Student: Which surface of the target does this binder cover? The target is a bacterial ribbon-helix-helix CopG domain-containing protein: MKKNVYSVMLAEDVVNEIDRLADERGMTRSGFINEVLAEYVSVTTPERLIRDVFKRVEALMPGADDLPVFFGEHDNTLSIKSALEYRYRPTIRYEVELYRSPGGSIGELTVNFRTQSPALLAALTEFFGLWRRMEEIYVSSQPGGEEIEYSLDDNKWTRSLALPRGKQYSAAELGRAITDYIRAFDKLLKRFVTGGSIGAEELENAYLAELNAGRLII

The starting design is a 66-residue minibinder: DEEDERFVRAFFKRAPKGEPITEAELQRAVDIAKRRDDPESRIYMRYAKRKGLITEDGEVAESVKN

Modelled complex:
Amino acid sequence: MKKNVYSVMLAEDVVNEIDRLADERGMTRSGFINEVLAEYVSVTTPERLIRDVFKRVEALMPGADDLPVFFGEHDNTLSIKSALEYRYRPTIRYEVELYRSPGGSIGELTVNFRTQSPALLAALTEFFGLWRRMEEIYVSSQPGGEEIEYSLDDNKWTRSLALPRGKQYSAAELGRAITDYIRAFDKLLKRFVTGGSIGAEELENAYLAELNAGRLII
Amino acid sequence: DEEDERFVRAFFKRAPKGEPITEAELQRAVDIAKRRDDPESRIYMRYAKRKGLITEDGEVAESVKN
């Protein structure tokens, strides 16, 4: 959304209350004024859209699996914690960042993992490689698919988020898509790297089942 | 070896999009994937089978040759 400087005269009492409310929400004066005015005239700001998406994810993520959701210091990031059934109970933390000014990519999913187990590190590395190849074939390389950018560091795997070309999503639809992706990703990651583990062919079959069910398309 | 990896990845980005591919390119990609025979290459081979590009035995299908 394009922004310009506009000069207006506002009542001091009103501005004082605006500043108080903005501080409660971690927002600037201008950010909060924009949100209030946009709501009144029925225009959705990028900040409002991101907040609505994350509220939807928070509402949908609870279920049979324990994936607690929490918000970061910035209003454009969301974190989700996942515990592995593995020695010393290592934790995986998913971080979703959504951009205020999206381009070809609307945001980024980061998978943070911390473990000193060489076996678990190797399994995670293999999982990320297989996952990337399946996504490249079955999603990003399909007609209308968007390029997905990946990186893998010592403790962090990142994957760009994009919408299928030519489709627009509501906050509810985007929140559903993100939730479905993370739950499916987490389920298959756990099956691959922990007890009751599956091989690469079983992983691909499970991936395709999730994709055919309409998940994993973001 | 690194050149082979780039070739196979590029091939399997083009083929799903419906970009023109040649029998020679497919044969090369299949040969590389068979030689590597790792979990990632087996994903490529299973994809090629599902699309009818290779037979169940892993040979380039007659439909591609025609």
């Amino acid at each position: 959304m394009k922004k310009n400087v506009y000069s207006v005269m506002l009542a001091e009492d009103v501005v004082n209350e605006i500043d108080r409310l903005a501080d409660e929400r971690g927002m600037t004066r201008s950010g909060f004024i924009n949100e209030v005015l946009a709501e009144y005239v029925s225009v959705t700001t990028p900040e409002r859209l991101i907040r609505d998406v994350f509220k939807r994810v928070e509402a949908l993520m609870p279920g049979a699996d324990d994936l607690p959701v929490f918000f970061g210091e910035h209003d454009n990031t969301l974190s989700i914690k996942s515990a592995l059934e593995y020695r010393y109970r290592p934790t995986i933390r998913y971080e979703v960042e959504l951009y205020r000014s999206p381009g070809g990519s609307i945001g980024e999913l980061t998978v943070n993992f911390r473990t000193q187990s060489p076996a678990l590190l190797a399994a995670l590395t293999e999982f990320f490689g297989l996952w990337r190849r399946m996504e490249e074939i079955y999603v990003s390389s399909q007609p209308g698919g968007e390029e997905i950018e990946y990186s893998l560091d010592d403790n962090k795997w990142t994957r760009s988020l994009a919408l299928p070309r030519g489709k627009q999503y509501s906050a509810a639809e985007l929140g559903r898509a993100i939730t479905d992706y993370i739950r499916a990703f987490d389920k298959l990651l756990k099956r691959f790297v922990t007890g009751g583990s599956i091989g690469a062919e079983e992983l691909e079959n499970a991936y395709l089942a999730e994709l055919n069910a309409g998940r994993l398309i973001i | 070896d690194e050149e082979d990896e780039r070739f196979v990845r590029a091939f399997f980005k083009r083929a799903p999009k419906g970009e023109p591919i040649t029998e020679a390119e497919l044969q090369r990609a299949v040969d590389i994937a068979k030689r590597r025979d790792d979990p990632e290459s087996r994903i490529y081979m299973r994809y090629a089978k599902r699309k009818g590009l290779i037979t169940e035995d892993g040979e380039v299908a007659e439909s591609v040759k025609n």

Tutor: Its first and third helices cover a mostly helical patch, including L130, R133, I137, Y138, E201 and E204. Here, residues numbered above 100 are the target's, and the rest are the binder's. All structures and binding outcomes come from modelling, not measurement.

Student: In helix 3, Y47 rests against I137 and Y138. How does Y47->F affect the bound state?

Tutor: It is predicted to be greatly stabilised, making this design the incumbent, the best so far. F47 keeps the same partners. The hydroxyl had no evident hydrogen bond to the target, so removing it probably spares the cost of burying a polar group.

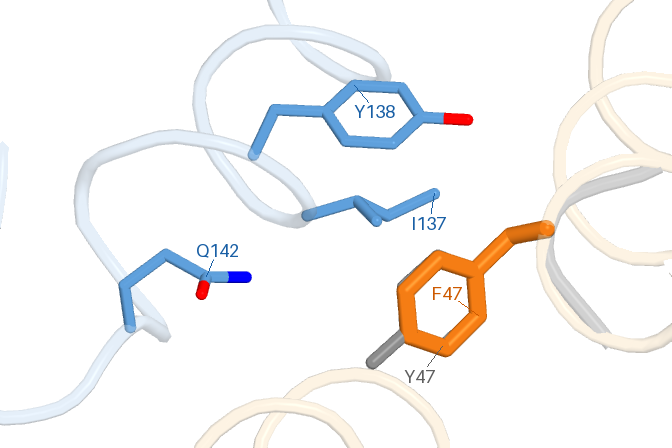
Y47->F beside I137 and Y138, with the old side chain gray, the new one orange and target residues blue. These views use one predicted model apiece and draw its polar contacts as dashes; a bond that most other predictions lack is treated as absent in the text.

Student: R42, also in helix 3, has no lasting contact with the target. Would R42->Q make a poorer binder?

Tutor: No, a better one in the prediction, and it is carried forward. Q42 makes no steady contact either, so the contacts leave the gain unexplained.

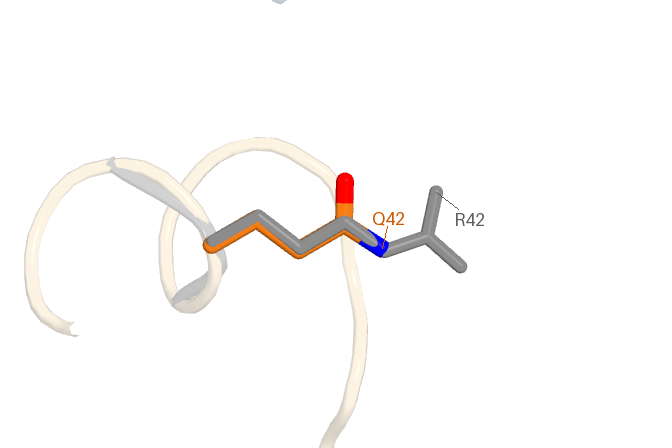
R42->Q, with no target residue near enough to draw.

Student: E40 lies against G129, L130 and R133, forming a salt bridge with the last. After E40->D, how does the design compare with the incumbent?

Tutor: It is predicted to bind far worse and is dropped. No reliable bound arrangement emerges. Aspartate keeps the charge but is one carbon shorter, which suggests that reach matters here.

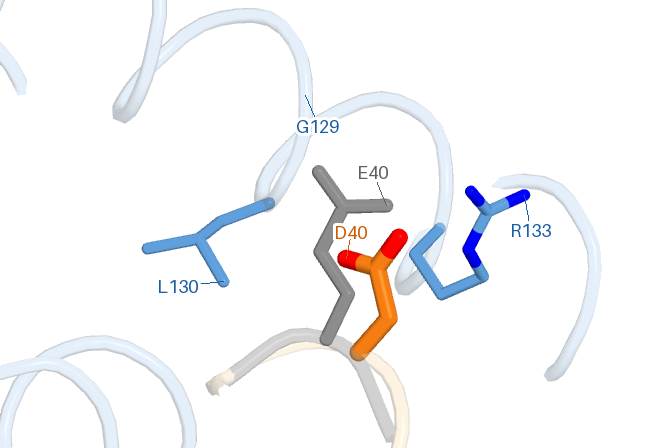
E40->D laid onto the earlier design's pose, near G129, L130 and R133.

Student: R46 leans on E201 and forms salt bridges with it and E204. What does R46->E do to the bound state?

Tutor: The modelled complex is severely destabilised, so R46 stays. The binder's placement becomes uncertain, plausibly because a negative charge now faces the glutamates that arginine attracted.

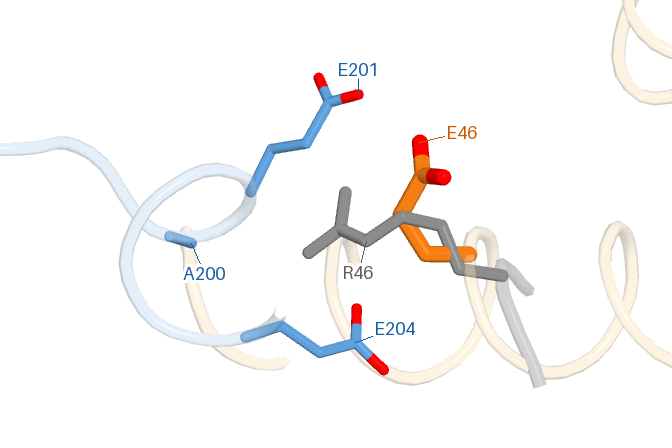
R46->E near A200, E201 and E204.

Student: R50 hydrogen-bonds to Y138 and pairs with E204. Would R50->I weaken binding?

Tutor: Yes, greatly, according to the prediction, and R50 is retained. The model cannot place this variant with confidence. Short, branched and nonpolar, isoleucine can supply neither interaction, which probably accounts for the loss.

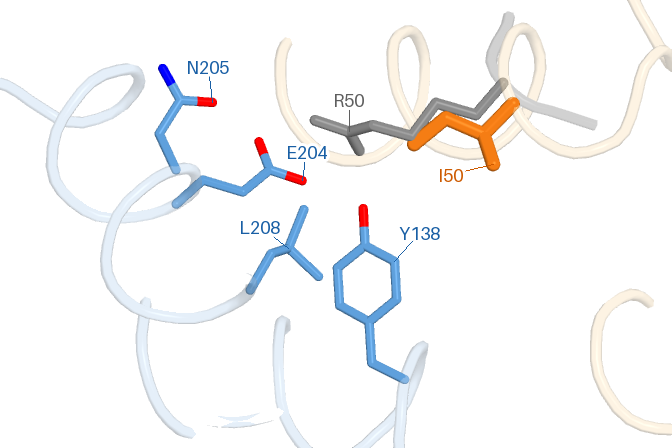
R50->I near Y138, E204, N205 and L208.

Student: P39 only grazes E126, L130 and A200, while F47 sits on I137 and Y138. How does P39->S + F47->L compare with the incumbent?

Tutor: Predicted binding is far worse, and neither substitution is kept. There is no trustworthy pose to inspect. Leucine may cover less than the flat ring, or serine may loosen the local backbone, but this design cannot separate the two.

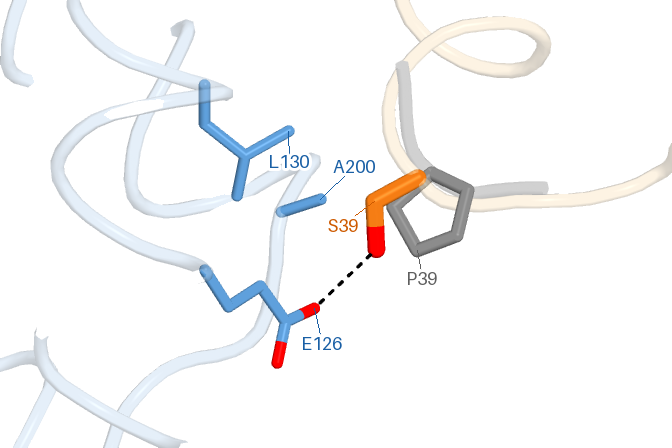
P39->S near E126, L130 and A200.

Student: Back to R46 and its salt bridges with E201 and E204. How would you describe the effect of R46->S on the complex?

Tutor: A large predicted destabilisation, so the incumbent stands. S46 hydrogen-bonds to E204, and elsewhere R9 meets R133, P39 meets L130 and R50 hydrogen-bonds to N205. These apparently cannot replace a long, positive side chain reaching across the acidic patch.

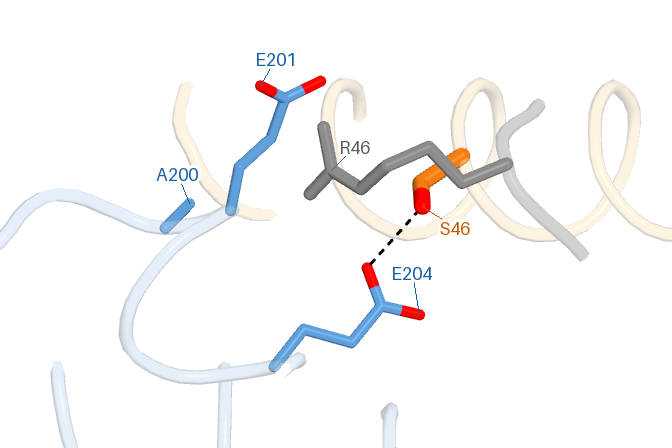
R46->S near A200, E201 and E204.

Student: In helix 1, R9 pairs with E136 but sits near the like charges of R132 and R133. P16 touches I137 and S141. Suppose R9->E + P16->A were present: would binding suffer?

Tutor: No, it is predicted to improve, and both substitutions enter the incumbent. E9 rests on R133 and forms a salt bridge with it, A16 keeps the I137 contact, and K13 now pairs with E136. Turning repulsion into attraction is a plausible cause, but alanine also suits helices better than proline, so neither gets sole credit.

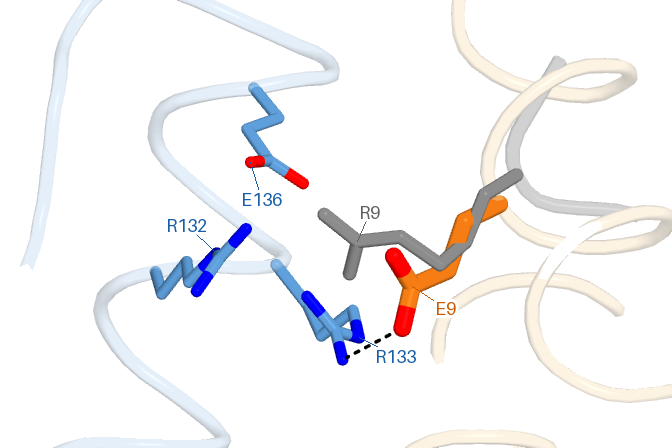
R9->E near R132, R133 and E136.

Student: E5 just brushes R133, and A16 lies against I137. Where does E5->R + A16->F stand against the incumbent?

Tutor: Far below it in predicted binding, so both are discarded. The bound arrangement is uncertain. R5 might repel R133, or the bulky F16 might crowd the surface around I137; either could be responsible.

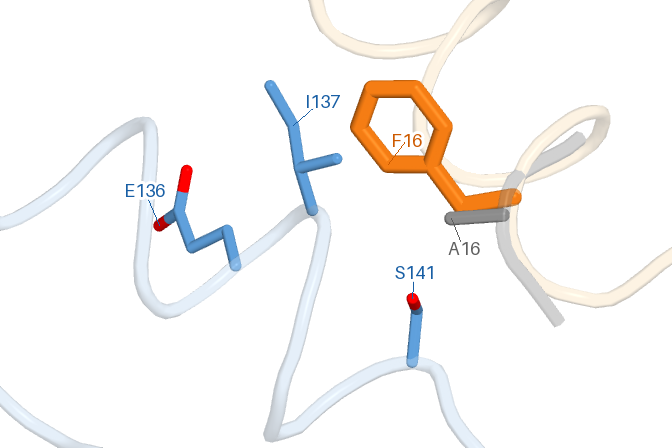
A16->F near E136, I137 and S141.

Student: E40 still contacts G129 and L130 and pairs with R133. What is the impact of E40->Y on the bound state?

Tutor: It is stabilised in the model, and Y40 joins the incumbent. The ring covers G129, L130 and R133 and extends to E126. E9 stops lying against R133 but adds a salt bridge to R132, while nearing the like-charged E136. The K13–E136 and R46–E201 bridges disappear. Since glycine leaves room for a flat ring, broad coverage may matter more here than negative charge, which would also fit the result with aspartate.

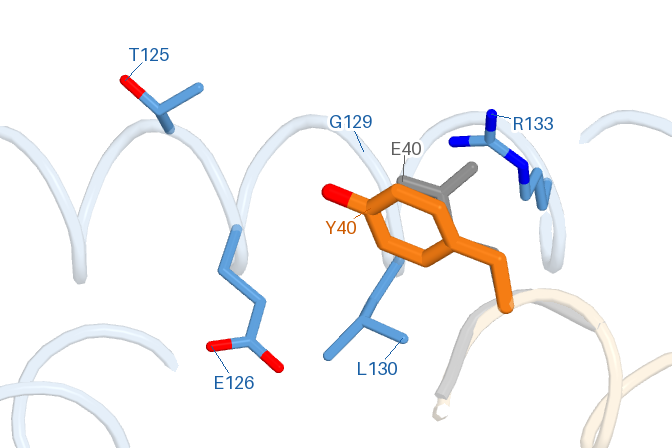
E40->Y near E126, G129, L130 and R133.

Student: K17, in helix 1, rests on S141. Would K17->R give a poorer binder?

Tutor: No, it is expected to be about as good as before, and K17 remains. R17 keeps the S141 contact and adds a salt bridge to E147. That loop residue already pairs with K13, and an exposed bridge may add little when water competes for the charges.

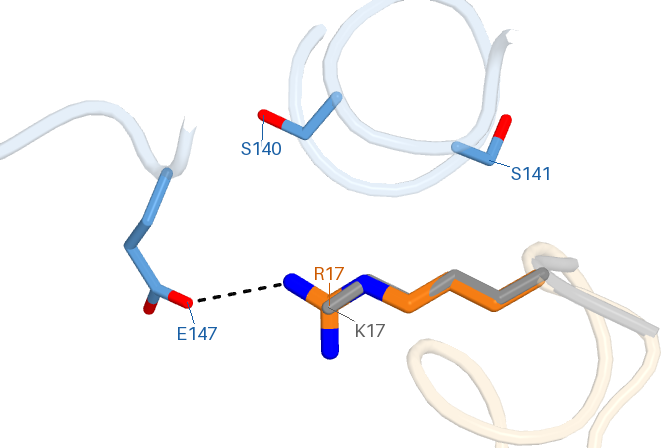
K17->R near S140, S141 and E147.

Student: Y40 spans E126, G129, L130 and R133. Following Y40->H, how does the design compare?

Tutor: It binds worse than the incumbent in the prediction, so tyrosine stays. H40 hydrogen-bonds to R133 and keeps G129 and L130, but misses E126. The K13–E136 and R46–E201 bridges return, while E5 loses its bridge to R133 and I43 loses contact with L130 and M134. The smaller, more polar ring seems to support less nonpolar packing.

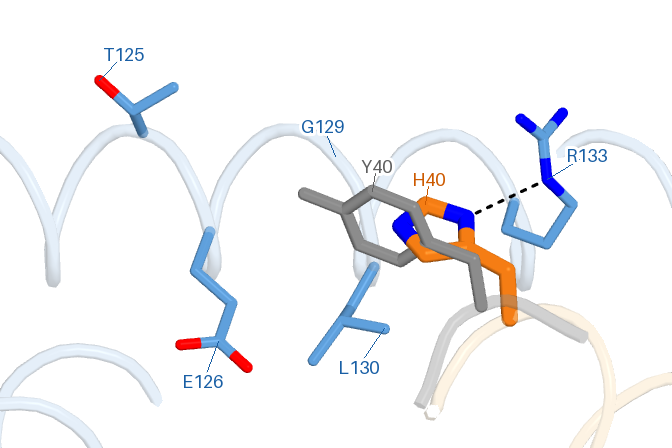
Y40->H near E126, G129, L130 and R133.

Student: P39 makes only glancing contact with E126, L130 and A200. What happens to the bound state with P39->K?

Tutor: It is predicted to be strongly destabilised, and proline is kept. Yet K39 touches E126 and A200 and forms a salt bridge with E126, while K13 pairs with E136. Those contacts do not explain the loss. Proline may help shape this end of helix 3, a possibility consistent with the earlier design carrying serine.

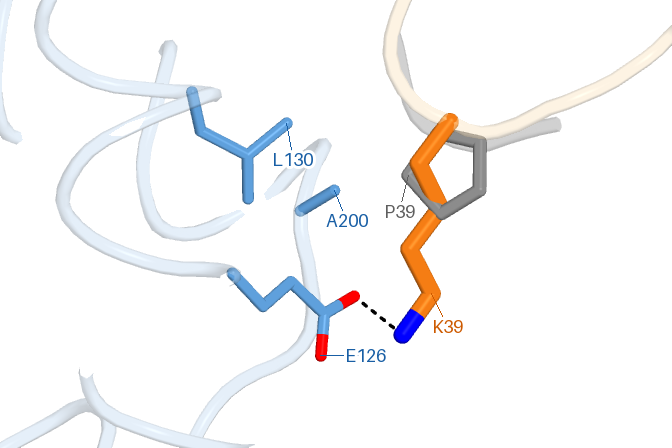
P39->K near E126, L130 and A200.

Student: E9 pairs with R132 and R133 while lying near E136. R46 leans on E201 and pairs with E204. Would E9->V + R46->M make the design a poorer binder?

Tutor: Yes, the prediction is poorer, and the incumbent holds. V9 scarcely reaches E136, while M46 lies against E201 and E204. P39 settles onto E126 and L130, and I43 onto A200. The added packing probably fails to repay the lost salt bridges, though the cost cannot be divided between the substitutions.

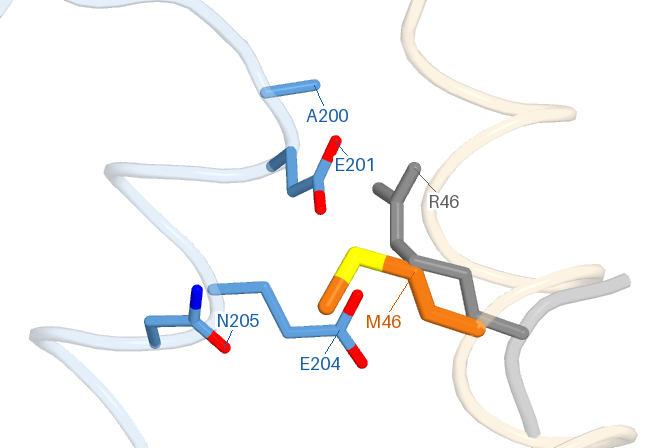
R46->M near E201, E204 and N205.

Student: E5 forms a salt bridge with R133 in the incumbent. How does the design with E5->I compare?

Tutor: It is predicted to bind comparably, and E5 is left in place. I5 makes no persistent contact with the target. The bridge therefore seems dispensable, perhaps because E9 already pairs with R133.

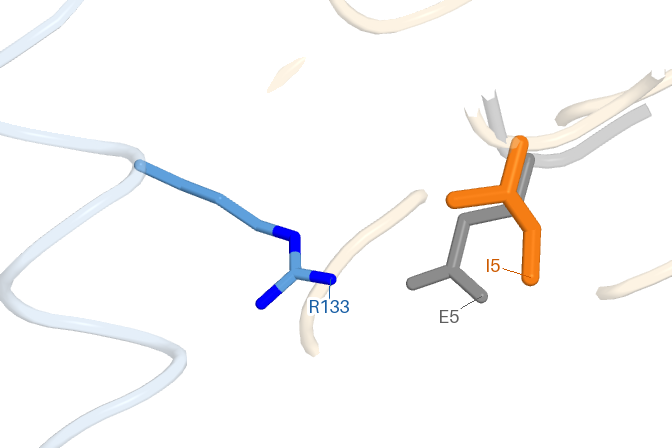
E5->I near R133.

Student: Which design is best overall?

Tutor: The one carrying R9->E + P16->A + E40->Y + R42->Q + Y47->F. It is predicted to bind far better than the start, with a confidently modelled interface. Its sequence is: DEEDERFVEAFFKRAAKGEPITEAELQRAVDIAKRRDDPYSQIYMRFAKRKGLITEDGEVAESVKN

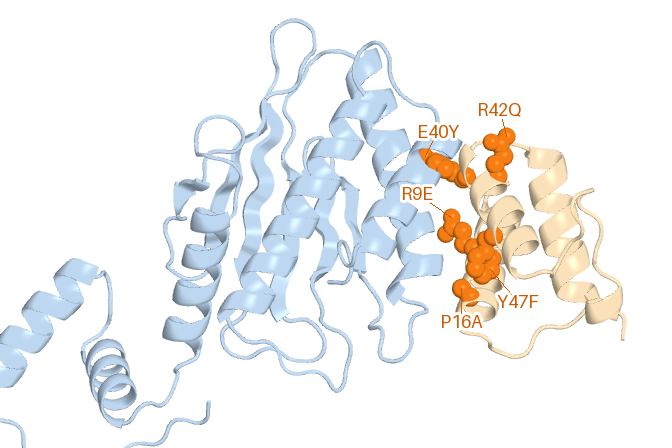
The final complex, with the target pale blue, the binder pale orange and side chains that differ from the start as orange spheres.

Student: What does this target want from a binder?

Tutor: The predictions favor a nonpolar and aromatic centre on helix 3, flanked by matching charges. Phenylalanine at 47 suits I137 and Y138, and tyrosine at 40 covers the stretch from E126 to R133. I43 and Y44 complete that centre, though neither was varied. Long, positive side chains are favored at 46 and 50, with arginines reaching E204 and R50 also bonding to Y138. On helix 1, glutamate at 9, facing R132 and R133, and alanine at 16 are favored as a pair. Proline is preferred at 39 and glutamine over arginine at 42, for reasons the contacts do not reveal, while 5 and 17 allow some variation.

The predictions argue against aspartate or histidine at 40, an acidic or small residue at 46, and trading R50 for a short nonpolar side chain. They also caution against choosing a substitution merely because it adds a salt bridge.